Q: What is the target, and where does the binder sit?

A: It is a DUF4440 domain-containing protein from Actinomycetota. The site is mostly a face of beta strands, with hydrophobic side chains bordered by polar and charged ones.

Q: The target sequence is: MSAQDDAELVRRGYEAFIAGDMEWLNEHLHENVVWHVPGHNVTSGDYRGREDVLGFFAKAVQLALPEFEMHDIVASDDHVVALTTIRWRRNDNGETFQDRIGQVFHLLEGQVVEVWTMGEDLAGYDRFLEGAPA

The starting 87-residue minibinder is: MSTFKLYVKMESGGEEYEFSFTIDADDVEEAVKFADPFKDVVEKGAKNNPDSSLKLVGPIAKLVSDDDDDDDDVYVVEVDDDDDDDD

Co-folded model of the target and the binder:
Amino acid sequence: MSAQDDAELVRRGYEAFIAGDMEWLNEHLHENVVWHVPGHNVTSGDYRGREDVLGFFAKAVQLALPEFEMHDIVASDDHVVALTTIRWRRNDNGETFQDRIGQVFHLLEGQVVEVWTMGEDLAGYDRFLEGAPA
Amino acid sequence: MSTFKLYVKMESGGEEYEFSFTIDADDVEEAVKFADPFKDVVEKGAKNNPDSSLKLVGPIAKLVSDDDDDDDDVYVVEVDDDDDDDD
């Protein structure tokens, strides 16, 4: 796939995640996918395989509703970097948190095989998930 | 094994981003390799995407100290020159 096709696939992945389209997400995750979630919160850790990653997605949106604003996206042979602002709203109390993040996607033949995430305020996200009463 | 705070700075569109996270690694050399995928795709992606101004500066890994009032434990690791390859 071309770099432009890879970048477009990643853009659609953000849309599918927001829409809760788990079928589309499952079809575009490699069976051996690894998703690295940074920080020290209830969602942090490495998720391996489609079911584990979809479980992470479901957990994240059950805690808080996300929105993304894309700032830049570049693609190389088989990687994409996206810079976004992510905005979260807790489902239980309506509190919000936002951060600018960078995500790197490794793609193989139209499927995501590995993802890394960095943020400007990962500690704030940790507190956003732990400091809010259930 | 030690805990490091890794800082990765990127620039795009006149904006500067300073990302950070903590990782457990055996030493600082291992810790900074975590940024290798970011460095590689930014450099190659910039060649393929002339409209983007994305570039990476860093990374810098710092050893996390829990109770040190002296910052002598802070490590600054330069980004290796990837290259010469240039052809």
């Amino acid at each position: 796939m071309s770099a432009q096709d890879d970048a477009e696939l990643v853009r659609r992945g953000y849309e599918a995640f927001i829409a809760g389209d788990m079928e589309w997400l499952n079809e575009h995750l490699h069976e051996n996918v690894v998703w690295h979630v940074p920080g020290h919160n209830v969602t942090s850790g490495d998720y391996r395989g489609r079911e584990d990653v979809l479980g992470f997605f479901a957990k994240a949106v059950q805690l808080a509703l996300p929105e993304f604003e894309m700032h830049d996206i570049v693609a190389s042979d088989d990687h994409v970097v996206a810079l976004t602002t992510i905005r979260w709203r807790r489902n239980d109390n309506g509190e919000t948190f936002q951060d600018r993040i960078g995500q790197v996607f490794h793609l193989l033949e139209g499927q995501v095989v590995e993802v890394w995430t960095m943020g400007e305020d990962l500690a704030g996200y940790d507190r956003f998930l732990e400091g809010a009463p259930a | 094994m030690s805990t490091f705070k890794l800082y990765v700075k990127m620039e795009s569109g006149g904006e500067e981003y300073e990302f950070s996270f903590t990782i457990d690694a055996d030493d600082v050399e291992e810790a900074v390799k975590f940024a290798d995928p970011f460095k590689d795709v930014v450099e190659k992606g910039a060649k393929n995407n002339p409209d983007s101004s994305l570039k990476l500066v860093g990374p810098i890994a710092k050893l996390v100290s829990d109770d040190d009032d002296d910052d002598d434990d802070v490590y600054v690791v330069e980004v290796d020159d990837d290259d010469d390859d240039d052809d």

How do they meet?

A: All structures and binding effects here are model predictions, so experiments might show otherwise. The binder's second strand forms backbone hydrogen bonds with the target and lays Phe19 against target Leu83, Ile101, Gly102 and Met118 through Glu120. Its first helix covers target Val104 and Trp116, and the following loop reaches target Asp72 and Val74.

Q: Does the binder bind the target better with N48D and L54H?

A: No, it is predicted to bind worse. Binder Asn48, on the helix, only grazes target Ala75 and Ser76, while loop residue Leu54 rests on target Val74, Val81 and Leu83. The variant has no reliable pose, but polar histidine may suit that hydrophobic patch poorly.

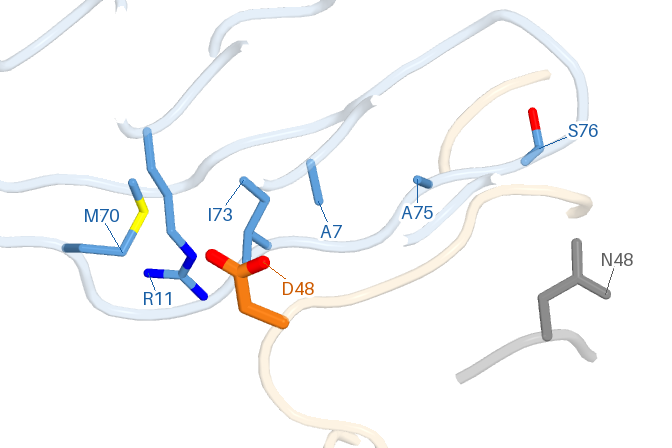
N48D overlaid on the earlier pose, with the old side chain gray, the new one orange, and target residues including Ala75 and Ser76 blue. Here and below, any dashes link polar atoms that lie close in one sampled model; the text counts only contacts that most of the models share.

Q: Suppose L6H and E18D were present. Would this become a poorer binder?

A: No, predicted binding is about as good as before. Binder position 6, on the first strand, makes no lasting target contact either way. Asp18 keeps Glu18's hydrogen bond to target Glu120, a backbone interaction that probably tolerates a shorter side chain. Neither mutation is kept.

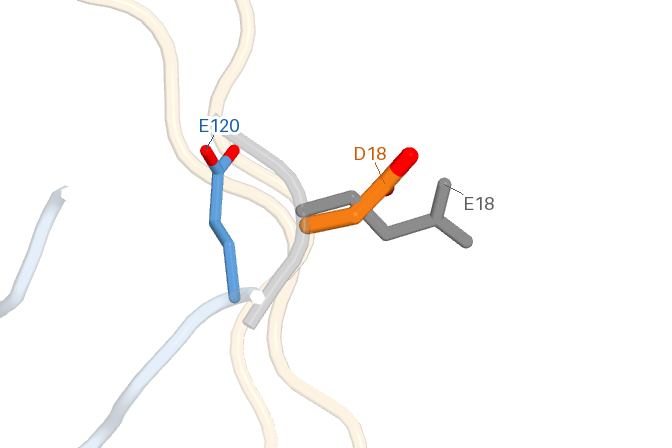
E18D beside target Glu120.

Q: Is the variant with G45V and N49V affinity-enhancing, affinity-reducing or neutral?

A: Neutral, by prediction. On the binder's helix, Gly45 hardly reaches the target, whereas Val45 fits against target Val74, Ala75, His79 and Val81. In the binder's loop, Val49 still meets target Val74 but lacks Asn49's hydrogen bond to the Ala75 backbone. Gain and loss may cancel, and the start remains the running best.

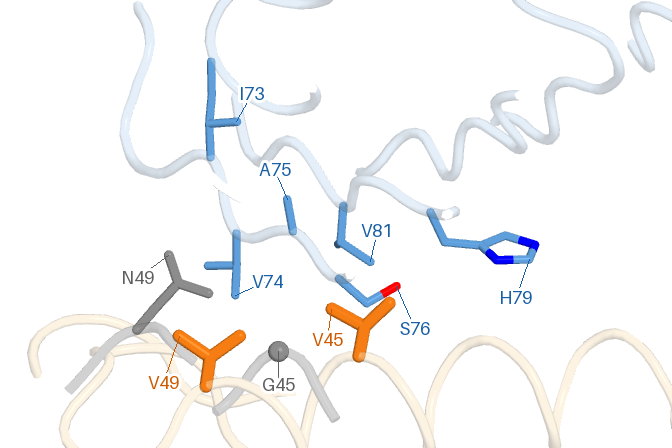
G45V and N49V near target Val74, Ala75, His79 and Val81.

Q: Does it bind better with Y17R and N49I?

A: No, predicted binding is far worse, with no dependable pose. Binder Tyr17, on the second strand, lies against target Leu83 and Arg100, so arginine could trade aromatic packing for charge repulsion. Isoleucine also cannot supply binder Asn49's side-chain hydrogen bond.

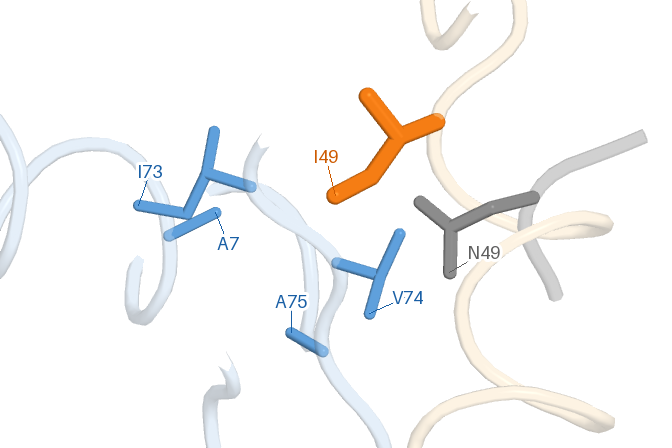
N49I near target Ile73, Val74 and Ala75.

Q: Would M10L with L54N make it a poorer binder?

A: Yes, a far poorer one is predicted, and its placement is uncertain. Binder Met10, on the first strand, only brushes target Leu83. Replacing binder Leu54 with polar asparagine against a hydrophobic patch seems the likelier cause, though the effects are not separated.

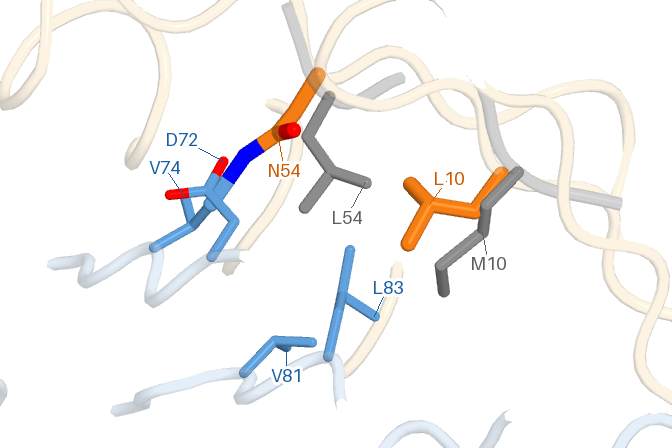
L54N and M10L near target Val74, Val81 and Leu83.

Q: How would you classify F19Y with L54S?

A: As affinity-reducing in the predictions, with no trustworthy pose. Tyrosine adds a hydroxyl where binder Phe19 nestles among target Leu83, Ile101 and Met118, and serine removes most of binder Leu54's nonpolar surface. Either could be costly.

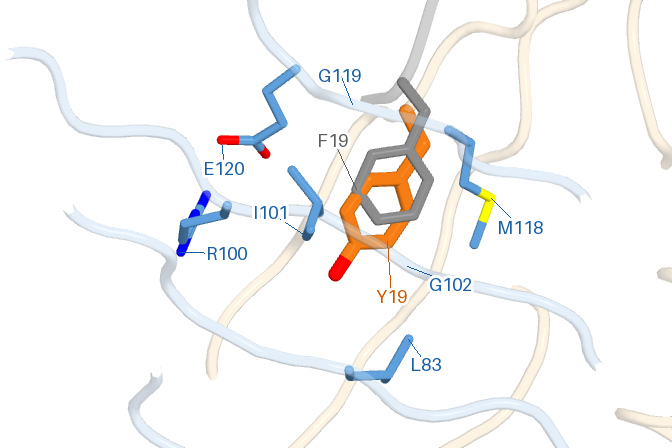
F19Y among target Leu83, Ile101, Gly102 and Met118.

Q: Does binding improve with F19H and F21Y?

A: No, it is expected to worsen. Both phenylalanines sit on the binder's second strand and touch target Met118. The new contacts are uncertain, but the result suggests that keeping rings at both positions is not enough when they become more polar.

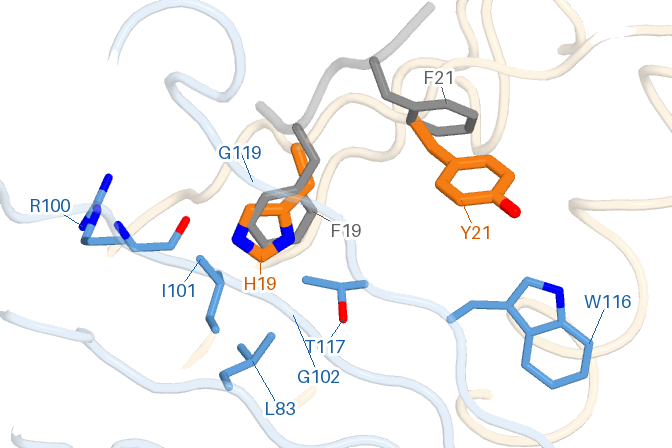
F19H and F21Y near target Leu83, Ile101, Trp116 and Thr117.

Q: Suppose it carried M10R and F19I. Would binding suffer?

A: Yes, severely, according to the predictions, which settle on no clear pose. Arginine brings charge where binder Met10 skims target Leu83, and branched isoleucine may not cover the broad surface under binder Phe19's flat ring.

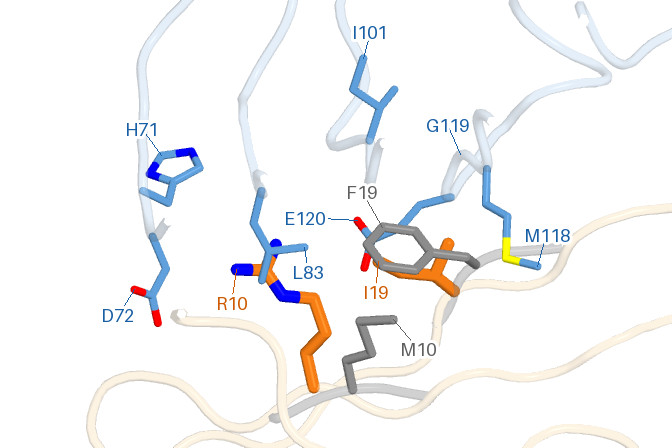
F19I and M10R overlaid on the earlier pose, near target Asp72, Leu83 and Met118.

Q: Do F19N and S52R enhance affinity, reduce it or leave it alone?

A: They reduce predicted affinity, and the bound arrangement is unclear. Asparagine probably forfeits binder Phe19's hydrophobic packing. Binder Ser52, in the loop, hydrogen-bonds to target Asp72, and although arginine complements that charge, nothing shows that they pair. The start is still the running best.

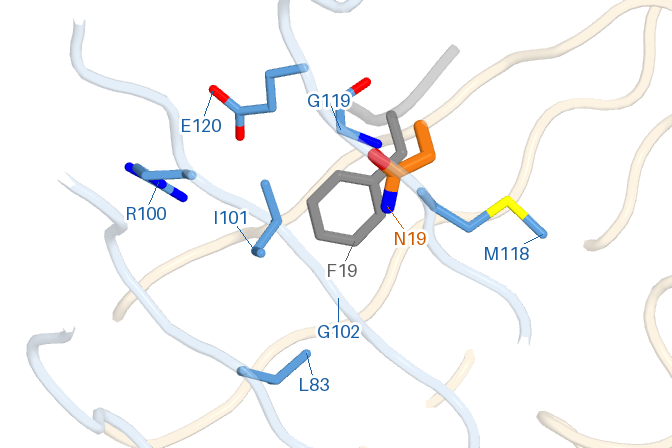
F19N among target Leu83, Ile101 and Met118.

Q: Does it bind better with E18Q and F21T?

A: Yes, predicted binding is better, making this the running best. Binder Gln18 preserves the backbone hydrogen bond to target Glu120 while removing a negative charge near it. Binder Thr21 touches target Met118 as Phe21 does, and adds a hydrogen bond to the target's Thr117 backbone. That may outweigh losing the contacts of binder Ser52 with target Asp72 and binder Leu54 with target Leu83, but either mutation could contribute.

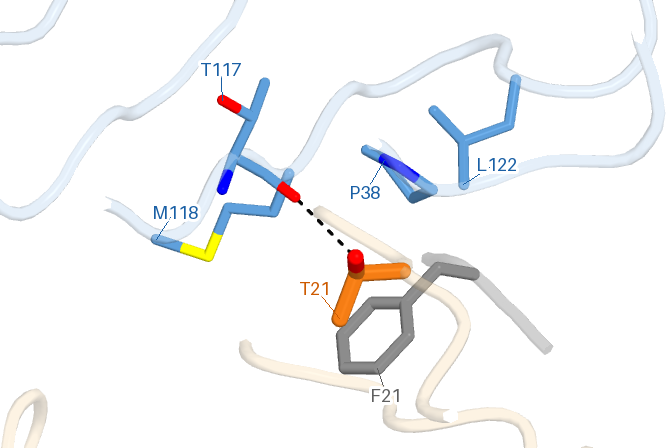
F21T near target Pro38, Thr117 and Met118.

Q: Would adding Q18V and D66E make it a poorer binder?

A: No, it is modelled as about equally good. Binder Val18 retains the backbone bond to target Glu120, again suggesting a tolerant position. Binder Glu66, in a loop, gains a hydrogen bond to target His40 that Asp66 lacks, without evident benefit. Neither mutation carries forward.

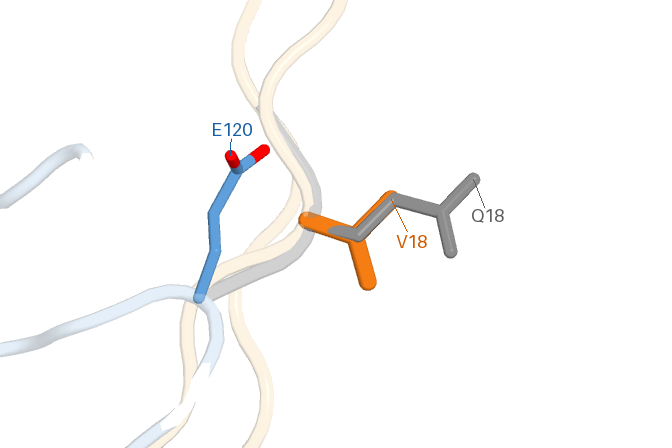
Q18V beside target Glu120.

Q: How does the variant with P37W and S53T classify?

A: As strongly affinity-enhancing in the predictions, and it becomes the running best. On the binder's helix, Pro37 meets target Trp116, while the larger Trp37 spans both Trp116 and His79. In the binder's loop, Thr53 just grazes target Asp72, where Ser53 has no steady contact. Binder Asn48 gains a hydrogen bond to the target's Ala75 backbone, and binder Ser52 regains target Asp72. Broader aromatic packing is a plausible explanation, though tryptophan is not tested alone.

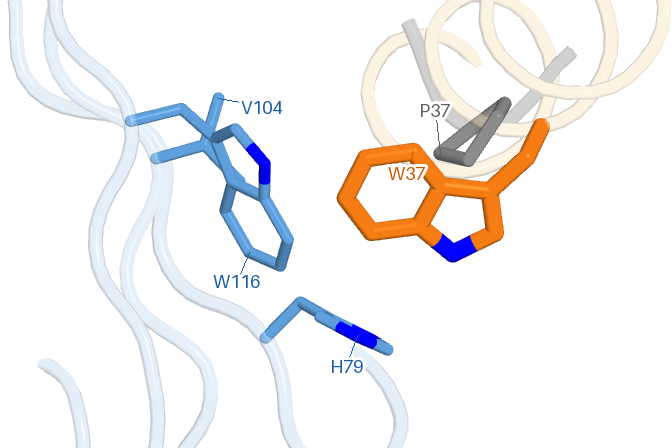
P37W near target His79, Val104 and Trp116, with the old binder overlaid on the new pose.

Q: Does it bind better with T3E and G45A?

A: Yes, computed binding improves, and both join the running best. On the binder's first strand, Thr3 has no steady contact, but Glu3 lies against target His40 and hydrogen-bonds to it. Binder Ala45 sets a methyl group against target Val74 and Ala75, apparently filling space left by glycine. Both may help.

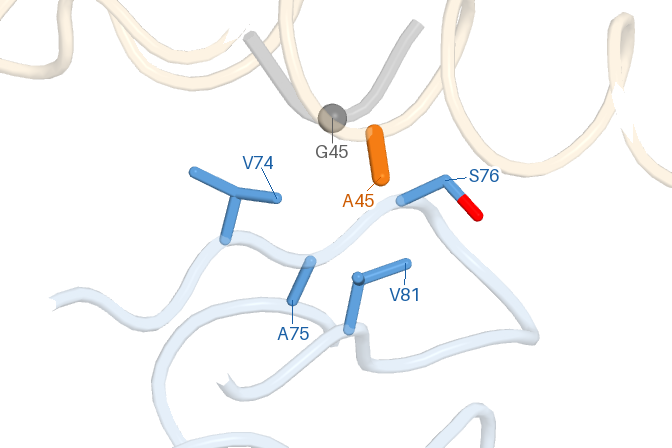
G45A near target Val74, Ala75, Ser76 and Val81.

Q: Suppose F38P and A45F were present. Would it be a poorer binder?

A: Yes, far poorer by prediction. Binder Phe38 covers target Val104 and Met118, whereas proline loses those contacts and may distort the helix. Binder Phe45 extends alanine's contacts to target Ser76, but binder Asn48 loses its hold on Ala75 and Ser76, possibly through crowding.

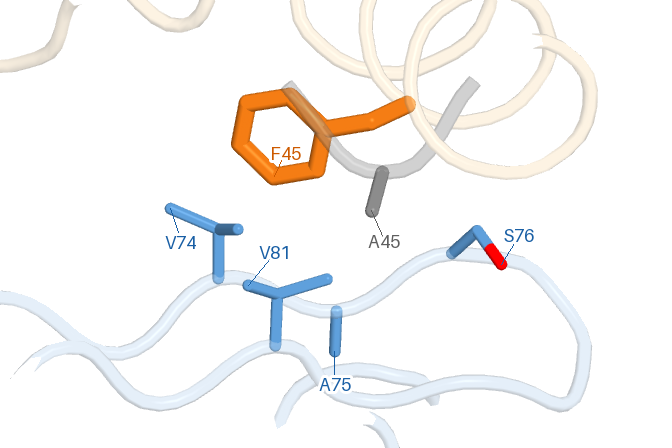
A45F near target Val74, Ala75 and Ser76.

Q: Is F34Q with A45L affinity-enhancing, affinity-reducing or neutral?

A: Affinity-reducing, as modelled. On the binder's helix, Gln34 gives up Phe34's contact with target Trp116. Binder Leu45 reaches beyond alanine to target Ser76 and Val81, but binder Asn48's hydrogen bond to target Ala75 disappears. The added packing apparently cannot cover the losses.

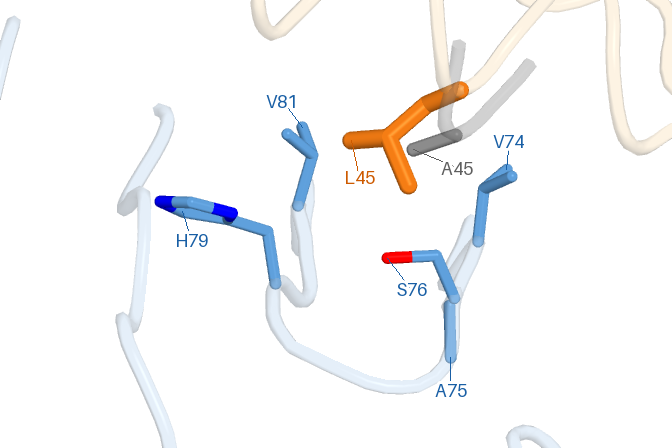
A45L near target Val74, Ala75, Ser76 and Val81.

Q: Does it bind better with W37L and L54K?

A: No, far worse binding is predicted, without a reliable pose. Leucine lacks the broad ring that binder Trp37 lays across target His79 and Trp116. Lysine puts a charge where binder Leu54 meets target Leu83. Either could explain the drop.

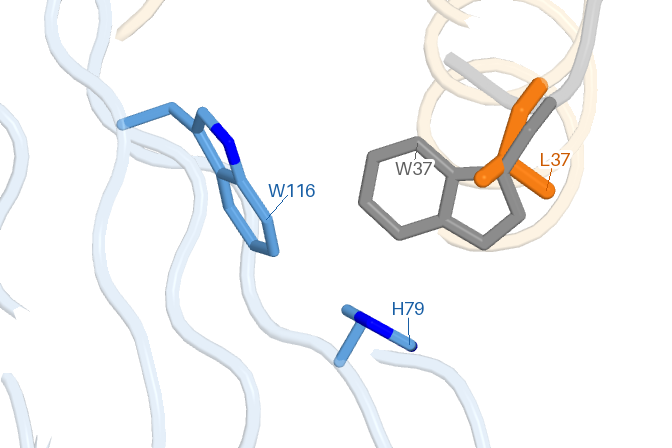
W37L overlaid on the earlier pose, near target His79 and Trp116.

Q: Which design is best overall?

A: The one carrying T3E, E18Q, F21T, P37W, G45A and S53T. It is predicted to bind far better than the start, with a confidently modelled interface.

Its sequence is: MSEFKLYVKMESGGEEYQFSTTIDADDVEEAVKFADWFKDVVEKAAKNNPDSTLKLVGPIAKLVSDDDDDDDDVYVVEVDDDDDDDD

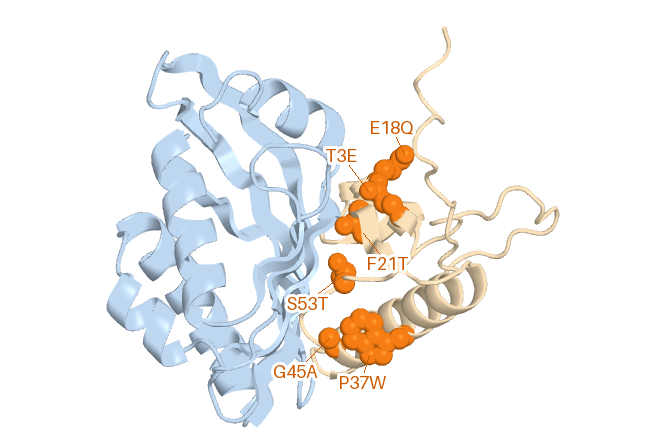
The final complex, with the target pale blue, the binder pale orange, and side chains that differ from the start as orange spheres.

Q: What does this target want from a binder?

A: The predictions favor hydrophobic cover for its strands. Binder Phe19 lies at the center, Tyr17 and Leu54 meet target Leu83, and the aromatic Phe34, Trp37 and Phe38 together cover target His79, Val104, Trp116 and Met118.

Around that core, they favor hydrogen bonds. Binder Ser20 pairs backbone to backbone with target Gly119, and binder Thr21 reaches the target's Thr117 backbone. Binder Asn48 and Asn49 hold target Ala75, binder Ser52 meets target Asp72, and binder Glu3 meets target His40. Binder position 18 tolerates varied side chains. At binder position 45, alanine packs while leaving Asn48's bond intact, unlike the variants with leucine or phenylalanine.

Because the mutations come in pairs, these individual preferences remain inferences. Still, the predictions argue against replacing binder Phe19, putting polar or charged residues at binder position 54, or stripping aromatic side chains from binder positions 17, 34, 37 and 38.